Target, an ArpU family phage packaging/lysis transcriptional regulator from Listeria (possibly a single domain of it): MEQLLPNVADIQYMPTVRAFKRLIESYQLQRKYEKFDKWPAVLSDYQLADDGCDPFGLGRTINQLDPLFREIIIKSFFYKKQDIAVMYDLPYEIAQFKRLKKKAVIEVAALLEIVVLKQA
Starting binder, a nanobody of 118 residues: EVQLVESGGGLVQPGGSLRLSCTASGMDIDDQDVGWYRQAPGNQRELAATIIIGDKKFYADSVKGRFTISRDKNTVYLQMNSLKPEDTAVYYCHLIAWISDTEFNEYWGQGTQVTVSS

In silico complex, binder last:
């Protein structure tokens, strides 16, 4: 019987990050062809504005995350800041930050249904 | 030299169906992003459907439930059902060929005309 929701132990994290990075690039590319900025305006608590172009539902999916996860995702994957730069305004040490970033990526990837699972 | 060749366009009445095909040559498109964009006169080019990593499929809201994208070997298909005049456009096959996580090349077909008219 096939599982509907992936167990964290069944997830290949690095392939999932690669899928998410590629989706981000495709999102920005489609926005470019439709004459939008690379990403929508970033509002308070790192909500992405609804400007009428939301390829793959990525923006509305990011808005479902907790504000901390939204901040981590936007700074890491839209602004493409290195971890040390993202951490500058956050009260976490590197190990804690990497765990939070991993959780944020897994949550958004699960909502988008792009998580890469280990082979059965 | 990567080439994408579309076929299957044509003239059809409202409510009709068409099946577009796009065959890639010059590279294997396994694990690449493939899809269909369309452009009506006077409009920007817009995504109609795409297949990304993990065979995940996405559709524009305007075509959901009516269009189905699929892939078999190096050929990408777009089954278009319940066609409307608003679907009239040139349809372009699109390939994103990944070099790394953030670097890629784009390839486009020459386009195939779909006209939905009484």
């Amino acid at each position: 019987m096939e599982q509907l929701l992936p167990n964290v132990a069944d997830i290949q994290y690095m392939p999932t990050v690669r899928a998410f990075k590629r989706l981000i690039e495709s999102y920005q590319l489609q926005r470019k062809y439709e004459k939008f900025d690379k990403w929508p305006a970033v509002l308070s608590d790192y909500q992405l504005a609804d400007d009428g172009c939301d390829p793959f539902g990525l923006g509305r999916t990011i808005n479902q995350l907790d504000p901390l996860f939204r901040e981590i995702i936007i700074k890491s994957f839209f602004y493409k800041k290195q971890d040390i730069a993202v951490m500058y305004d956050l009260p976490y040490e590197i190990a804690q930050f990497k765990r939070l970033k991993k959780k944020a990526v897994i949550e958004v990837a699960a909502l988008l249904e792009i998580v890469v699972l280990k082979q059965a | 030299e990567v080439q994408l060749v579309e076929s299957g366009g044509g003239l059809v009445q409202p409510g009709g169906s068409l099946r577009l095909s796009c065959t890639a040559s010059g590279m294997d498109i396994d694990d690449q992003d493939v899809g269909w964009y369309r452009q009506a006169p006077g409009n920007q080019r817009e995504l109609a459907a795409t297949i990304i990593i993990g065979d995940k499929k996405f559709y524009a809201d305007s075509v959901k439930g009516r269009f189905t994208i699929s892939r078999d070997k190096n050929t990408v298909y777009l089954q278009m059902n319940s066609l409307k005049p608003e679907d009239t456009a040139v349809y372009y096959c699109h390939l994103i060929a990944w070099i790394s996580d953030t670097e890629f090349n784009e390839y486009w077909g020459q386009g195939t005309q779909v006209t939905v008219s009484s």

Both chains are numbered sequentially, so the nanobody positions do not follow an antibody numbering scheme. Every structure and every outcome described here was computed by a structure prediction model; none has been tested at the bench.

The site on the target combined helices with nearby loops. R18, K21 and R22 gave it a basic patch, with E25 close by. L23 and L29 offered greasy surface, as did F56 and I114 in the loops, while Y33 and the acidic E113 lay toward its edges. In the starting model, the binder's CDR3 covered the helical part: W98 lay against R22 and E25, D101 paired with K21, and F104 sat on L29. CDR2 reached the loops, with F58 on F56 and K56 in a salt bridge with E113. Framework residues Y37 and W108 flanked the target's Y33.

Round 1: W98A and D101Y

Two CDR3 mutations came together. W98 had covered R22 and E25, and D101 had touched R18 and K21, with a salt bridge to K21. The double mutant was built from the parent, and toward the target it was predicted to be much the weaker binder. The model could not settle on a reliable pose, so there were no new contacts to read. The pair removed a large aromatic surface and a negative charge facing basic residues, and either loss could have mattered. The parent stayed.

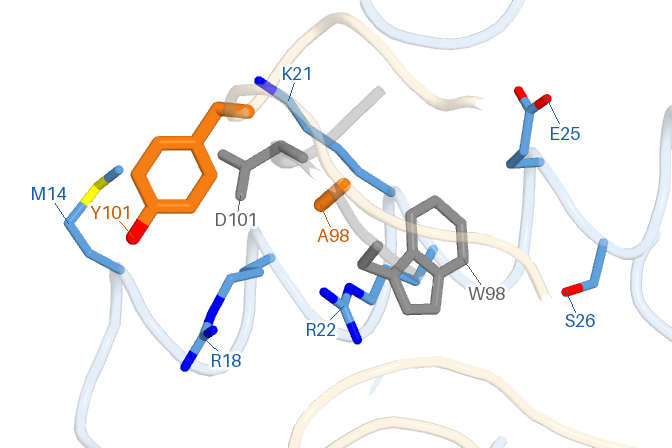
Close-up of W98A and D101Y near the target's R18, K21, R22 and E25, with the old side chains in gray, the new ones in orange and the target in blue. These views use one predicted model apiece and draw its polar contacts as dashes; only those that persist from model to model count as bonds in the text.

Round 2: W98E

This mutation put a glutamate alone at position 98, where the tryptophan had lain across R22 and E25. What happened to predicted binding with W98E was that it went down sharply. Again no pose could be trusted. A likely reason is the loss of the broad aromatic surface, with an acid now placed near the target's own E25. The parent was kept.

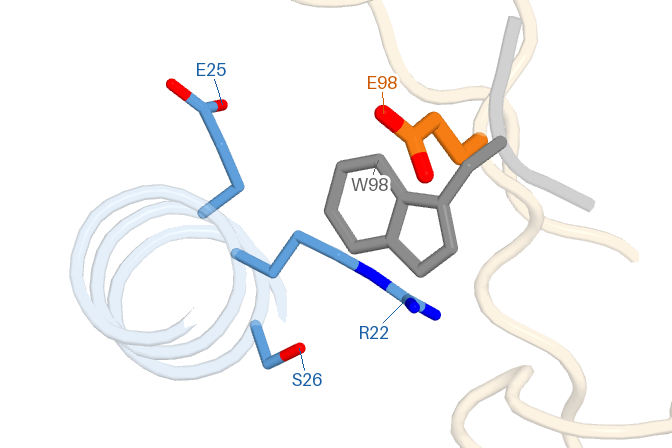
Close-up of W98E beside the target's R22, E25 and S26.

Round 3: T50D

T50, in CDR2, had rested on the target's F56. Per the run, T50D appeared to compromise predicted binding, though less severely than the changes before it. D50 had no lasting contact with the target in the model. A charged carboxylate probably suits the surface of a phenylalanine poorly. The parent was unchanged.

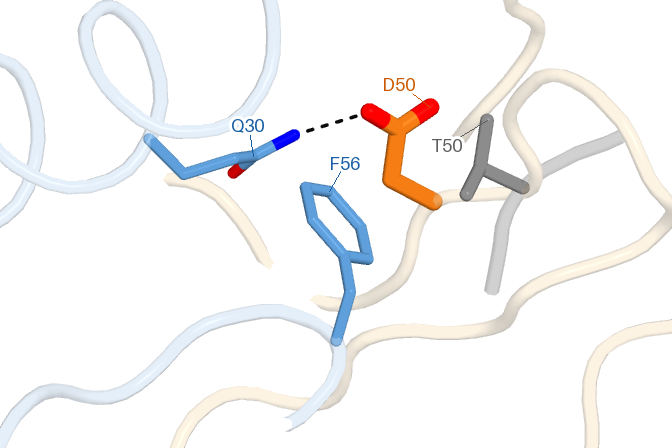
Close-up of T50D near the target's Q30 and F56.

Round 4: T102L and F104Y

Both mutations were in CDR3. T102 had only grazed E25, while F104 had sat on L29. The double mutant was built from the parent, and toward the target it was the weaker binder by prediction. L102 now touched K21, and Y104 had moved from L29 to E25. Elsewhere, L47 reached F56, and K56 contacted I114 and hydrogen-bonded to the backbone of E113. Those gains did not rescue the prediction. Losing the greasy contact with L29 may have contributed, but the pair cannot be separated. The parent stayed in place.

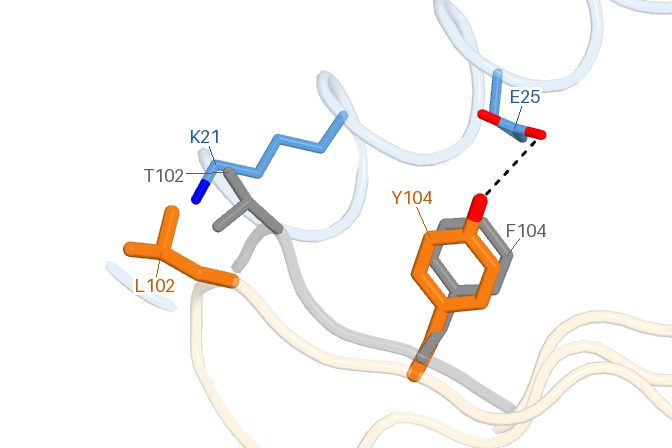
Close-up of T102L and F104Y near the target's K21 and E25, with the old binder laid onto the new pose.

Round 5: F104L

Here position 104 changed alone, from the phenylalanine on L29 to a leucine. What happened to predicted binding with F104L was that it went down by a wide margin. The model gave no dependable placement for the variant. Leucine is still hydrophobic, so greasiness alone was apparently not enough; the aromatic ring's larger flat surface may be what counted. The mutation was dropped.

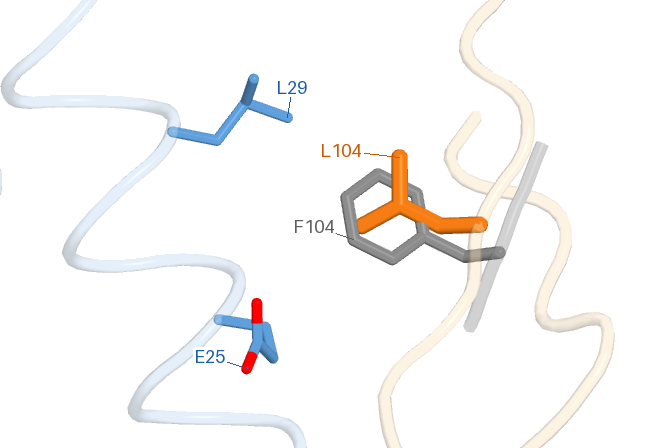
Close-up of F104L near the target's E25 and L29.

Round 6: G54I

G54, in CDR2, has no side chain and had made no steady contact with the target. Per the run, G54I appeared to boost predicted binding. I54 made light contact with I114 and V116, and D101 gained a salt bridge with R18. The likely reason is simple: a hydrophobic side chain now faced two hydrophobic residues where there had been none. G54I was carried forward in the new parent.

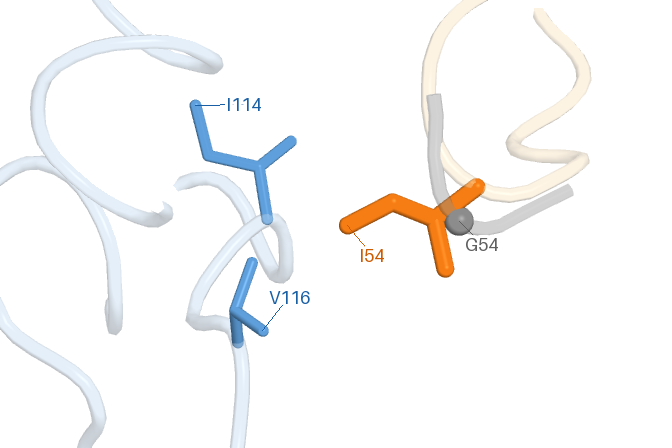
Close-up of G54I near the target's I114 and V116.

Round 7: K56R and S100E

K56 had lain against E113 and formed a salt bridge with it; S100, in CDR3, had just brushed R22. The double mutant was built from the parent, and toward the target it was predicted to be the stronger binder. The R56 side chain hydrogen-bonded to the backbone of L112 and E113 and also touched I114. The backbone of E100 hydrogen-bonded to R22, as did that of D101. Q44 gained E34 and F58 gained I114, while D33 lost its hydrogen bond to S26 and I96 its contact with L29. Arginine can form more hydrogen bonds than lysine, which may have helped, but the share owed to each mutation is unknown. Both entered the new parent.

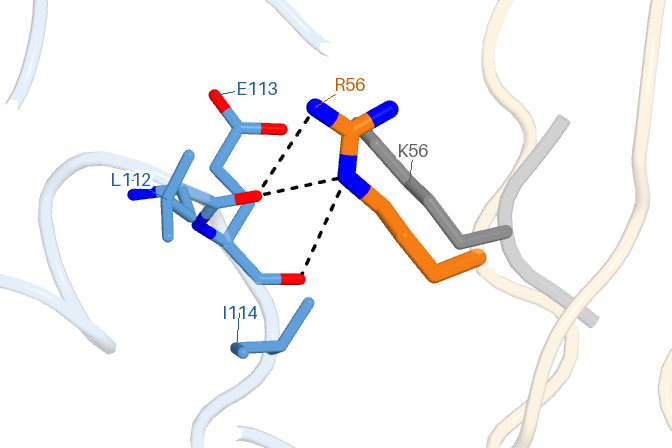
Close-up of K56R near the target's L112, E113 and I114.

Round 8: T102K

In this parent, T102 touched both K21 and E25. What happened to predicted binding with T102K was that it went down sharply. K102 kept E25 but lost K21, and D101 lost its salt bridge with K21. Some contacts returned, including D33 to S26 and I96 to L29, without making up the difference. A new positive charge beside a basic patch was probably unwelcome. The parent held.

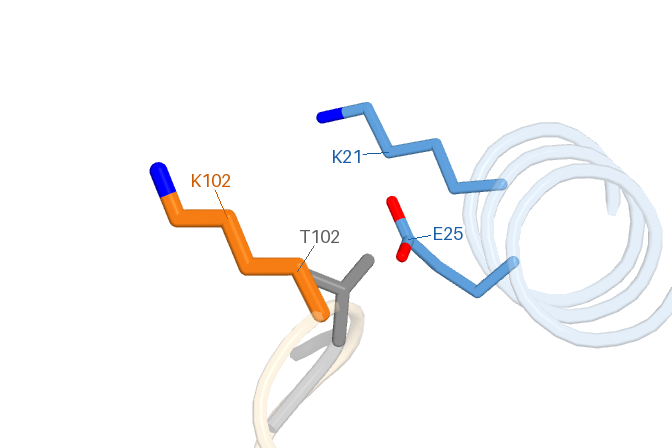
Close-up of T102K near the target's K21 and E25.

Round 9: I96N and F104Y

I96 lightly touched S26 and L29, and F104 again sat on L29. Per the run, the I96N and F104Y pair appeared to compromise predicted binding badly. No reliable pose emerged. Both mutations added polarity near the greasy L29, a plausible cause, though the pair leaves their shares unresolved. Neither was kept.

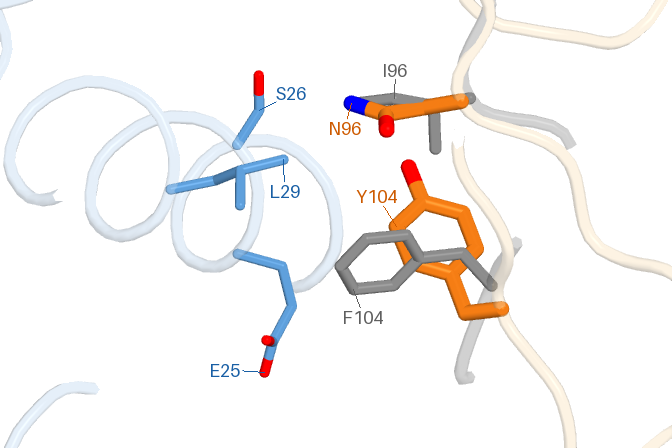
Close-up of I96N and F104Y near the target's E25, S26 and L29, with the variant laid onto the earlier design's pose.

Round 10: F58I

F58, in CDR2, lay among L23, F56 and I114. The F58I variant was built from the parent, and toward the target it was predicted to be much the weaker binder. I58 kept F56 but lost L23 and I114. The smaller, non-aromatic side chain probably covered too little of this hydrophobic surface. The parent remained.

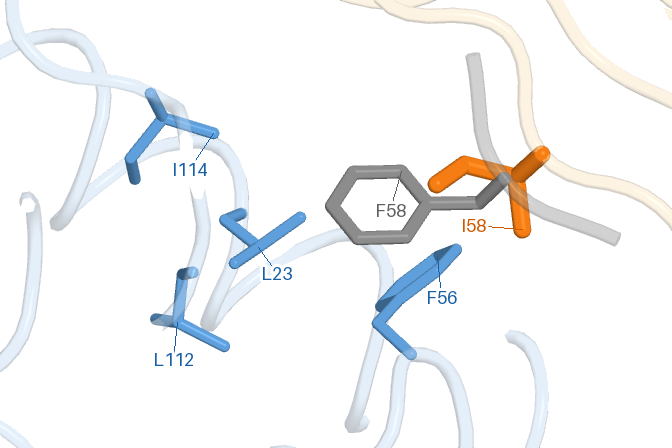
Close-up of F58I near the target's L23, F56, L112 and I114.

Round 11: F58Y

The same phenylalanine, touching L23, F56 and I114, was next replaced by tyrosine. What happened to predicted binding with F58Y was that it went down, though not as far as with isoleucine. Y58 also kept only F56. The ring was preserved, so the added polar hydroxyl may be what fitted poorly among greasy neighbors. F58 stayed.

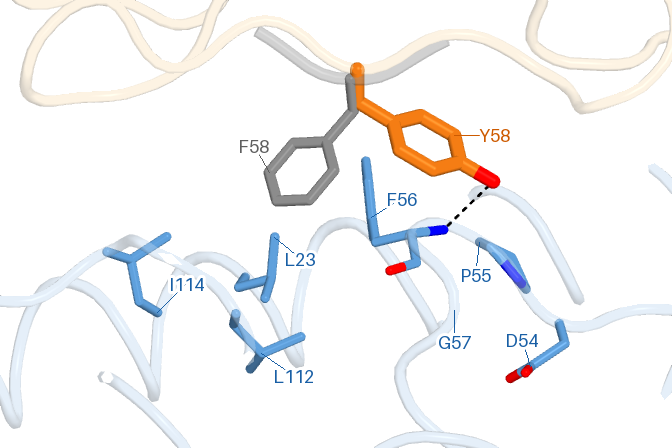
Close-up of F58Y near the target's L23, F56, L112 and I114.

Round 12: I52E

I52, in CDR2, had made slight contact with L23 and I114. Per the run, I52E appeared to compromise predicted binding severely. The model offered no trustworthy pose. Placing a negative charge against two hydrophobic residues is the likely problem. The parent was unchanged.

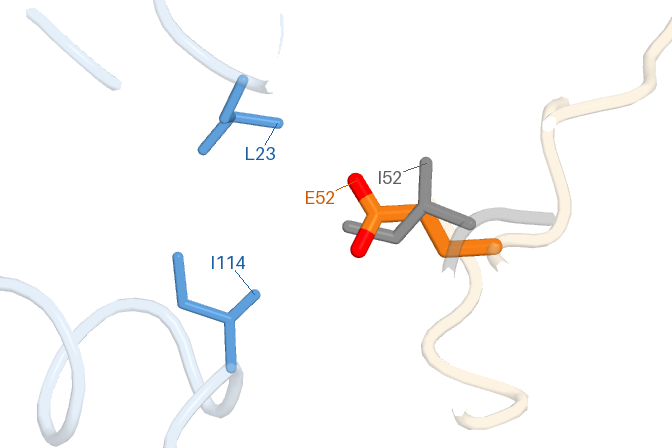
Close-up of I52E near the target's L23 and I114, with the variant laid onto the earlier design's pose.

Round 13: F104Y and E106L

F104 sat on L29; E106 touched L29 and Y33 and hydrogen-bonded to Y33. The double mutant was built from the parent, and toward the target it was predicted to be neither clearly stronger nor clearly weaker. Y104 only skimmed E25 and L29, and L106 kept L29 but not Y33. H94 picked up a hydrogen bond to Y33, which may have offset part of the loss. L47 let go of Q30, and F58 of I114. The parent was retained.

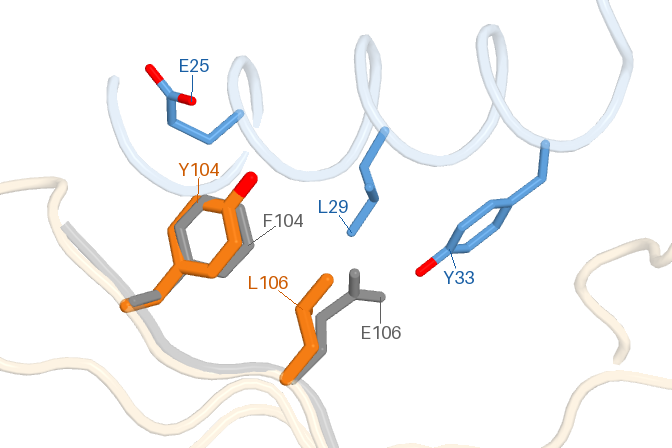
Close-up of F104Y and E106L near the target's E25, L29 and Y33.

Round 14: F58L and E106Y

F58 still touched L23, F56 and I114, and E106 still held Y33 and L29. What happened to predicted binding with F58L and E106Y together was that it went down sharply. No pose was reliable. The loss of the ring at 58 fits the earlier result with isoleucine, but the part played by E106Y cannot be isolated. Both were dropped.

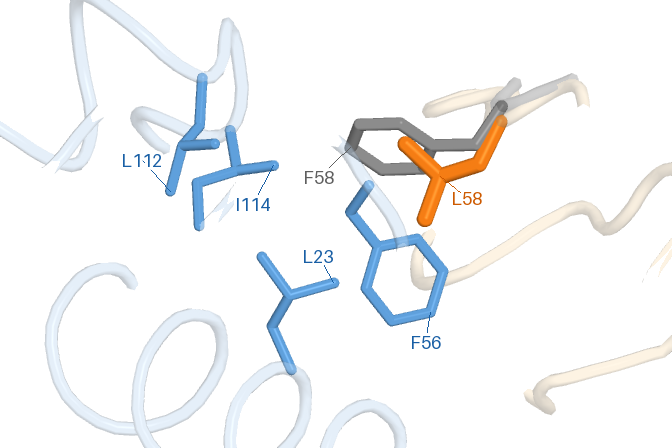
Close-up of F58L near the target's L23, F56, L112 and I114, with the variant laid onto the earlier design's pose.

Round 15: R56K and W98Y

R56 held the backbone of L112 and E113, and W98 covered R22 and E25. Per the run, R56K with W98Y appeared to compromise predicted binding severely, again without a dependable pose. Tyrosine is aromatic but smaller than tryptophan, so lost coverage at 98 is one possible reason; the return to lysine at 56 may also have contributed. The parent stood.

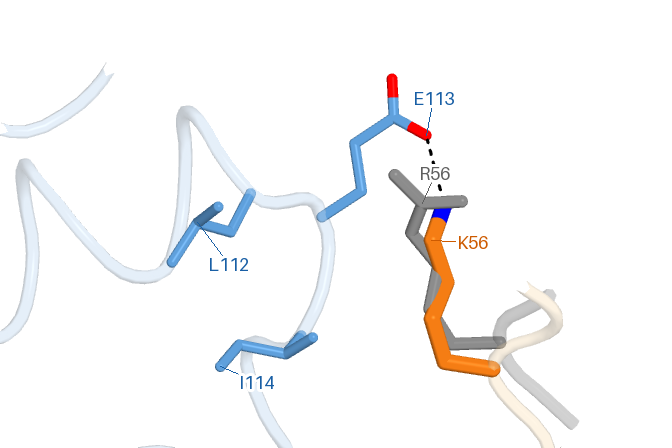
Close-up of R56K near the target's L112, E113 and I114.

Round 16: T102Q

T102 touched K21 and E25. The T102Q variant was built from the parent, and toward the target it was the weaker binder by prediction, though not as weak as T102K. Q102 kept E25 and lost K21. D101 lost both its salt bridge with K21 and its backbone hydrogen bond to R22, while T50 gained F56. The longer polar side chain seems to have disturbed the neighboring contacts. T102 was kept.

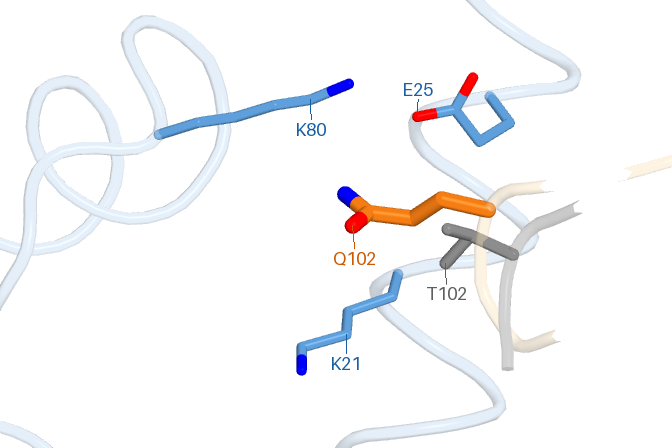
Close-up of T102Q near the target's K21, E25 and K80.

Round 17: I53A

I53, in CDR2, had made only slight contact with A19. What happened to predicted binding with I53A was that it went up. A53 made an equally slight contact with R22, and D101 gained R18 while losing its salt bridge with K21. These contacts do not really explain the gain. I53A joined the parent.

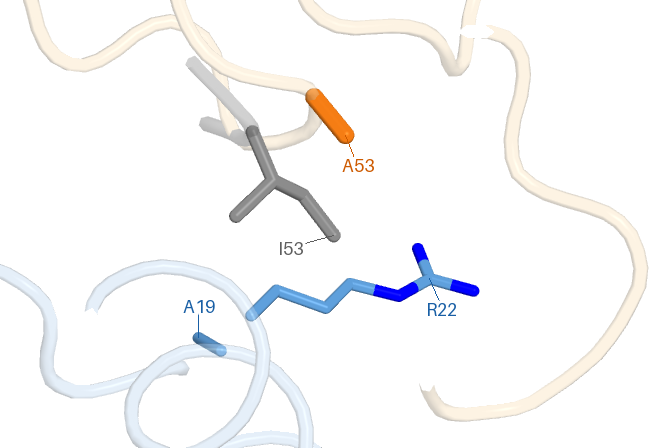
Close-up of I53A near the target's A19 and R22.

That last parent was the best design of the run, carrying I53A, G54I, K56R and S100E, and it was predicted to bind far better than the start: EVQLVESGGGLVQPGGSLRLSCTASGMDIDDQDVGWYRQAPGNQRELAATIIAIDRKFYADSVKGRFTISRDKNTVYLQMNSLKPEDTAVYYCHLIAWIEDTEFNEYWGQGTQVTVSS

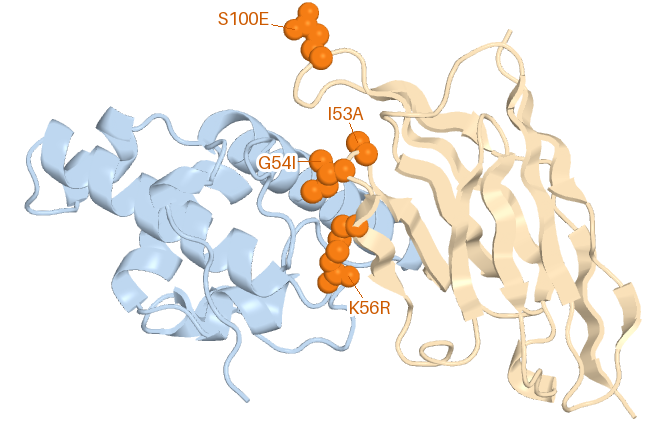
The whole final complex, with the target in pale blue, the binder in pale orange and the side chains that differ from the start as orange spheres.

What this target wants from a binder

The predictions favor broad aromatic side chains at two points. W98 should cover R22 and E25, since glutamate there was much weaker, and the alanine and tyrosine versions failed in pairs. F58 should fill the surface formed by L23, F56 and I114; isoleucine and tyrosine both did worse alone. At 104, phenylalanine on L29 is the safest choice: leucine was much weaker, while tyrosine's results varied with its partner.

Along the rest of CDR2, the predictions favor hydrophobic I54 facing I114 and V116, and small A53. Acids at 50 and 52 are best avoided, because they meet F56, L23 and I114. R56 suits the loop around E113, although its gain arrived together with S100E.

Near the basic patch, T102 is better left alone, as both lysine and glutamine weakened the prediction. D101 offers a sensible negative charge, but its salt bridge with K21 was absent from the best design, so that one contact should not be treated as essential. Position 106 remains open, having been changed only alongside other residues.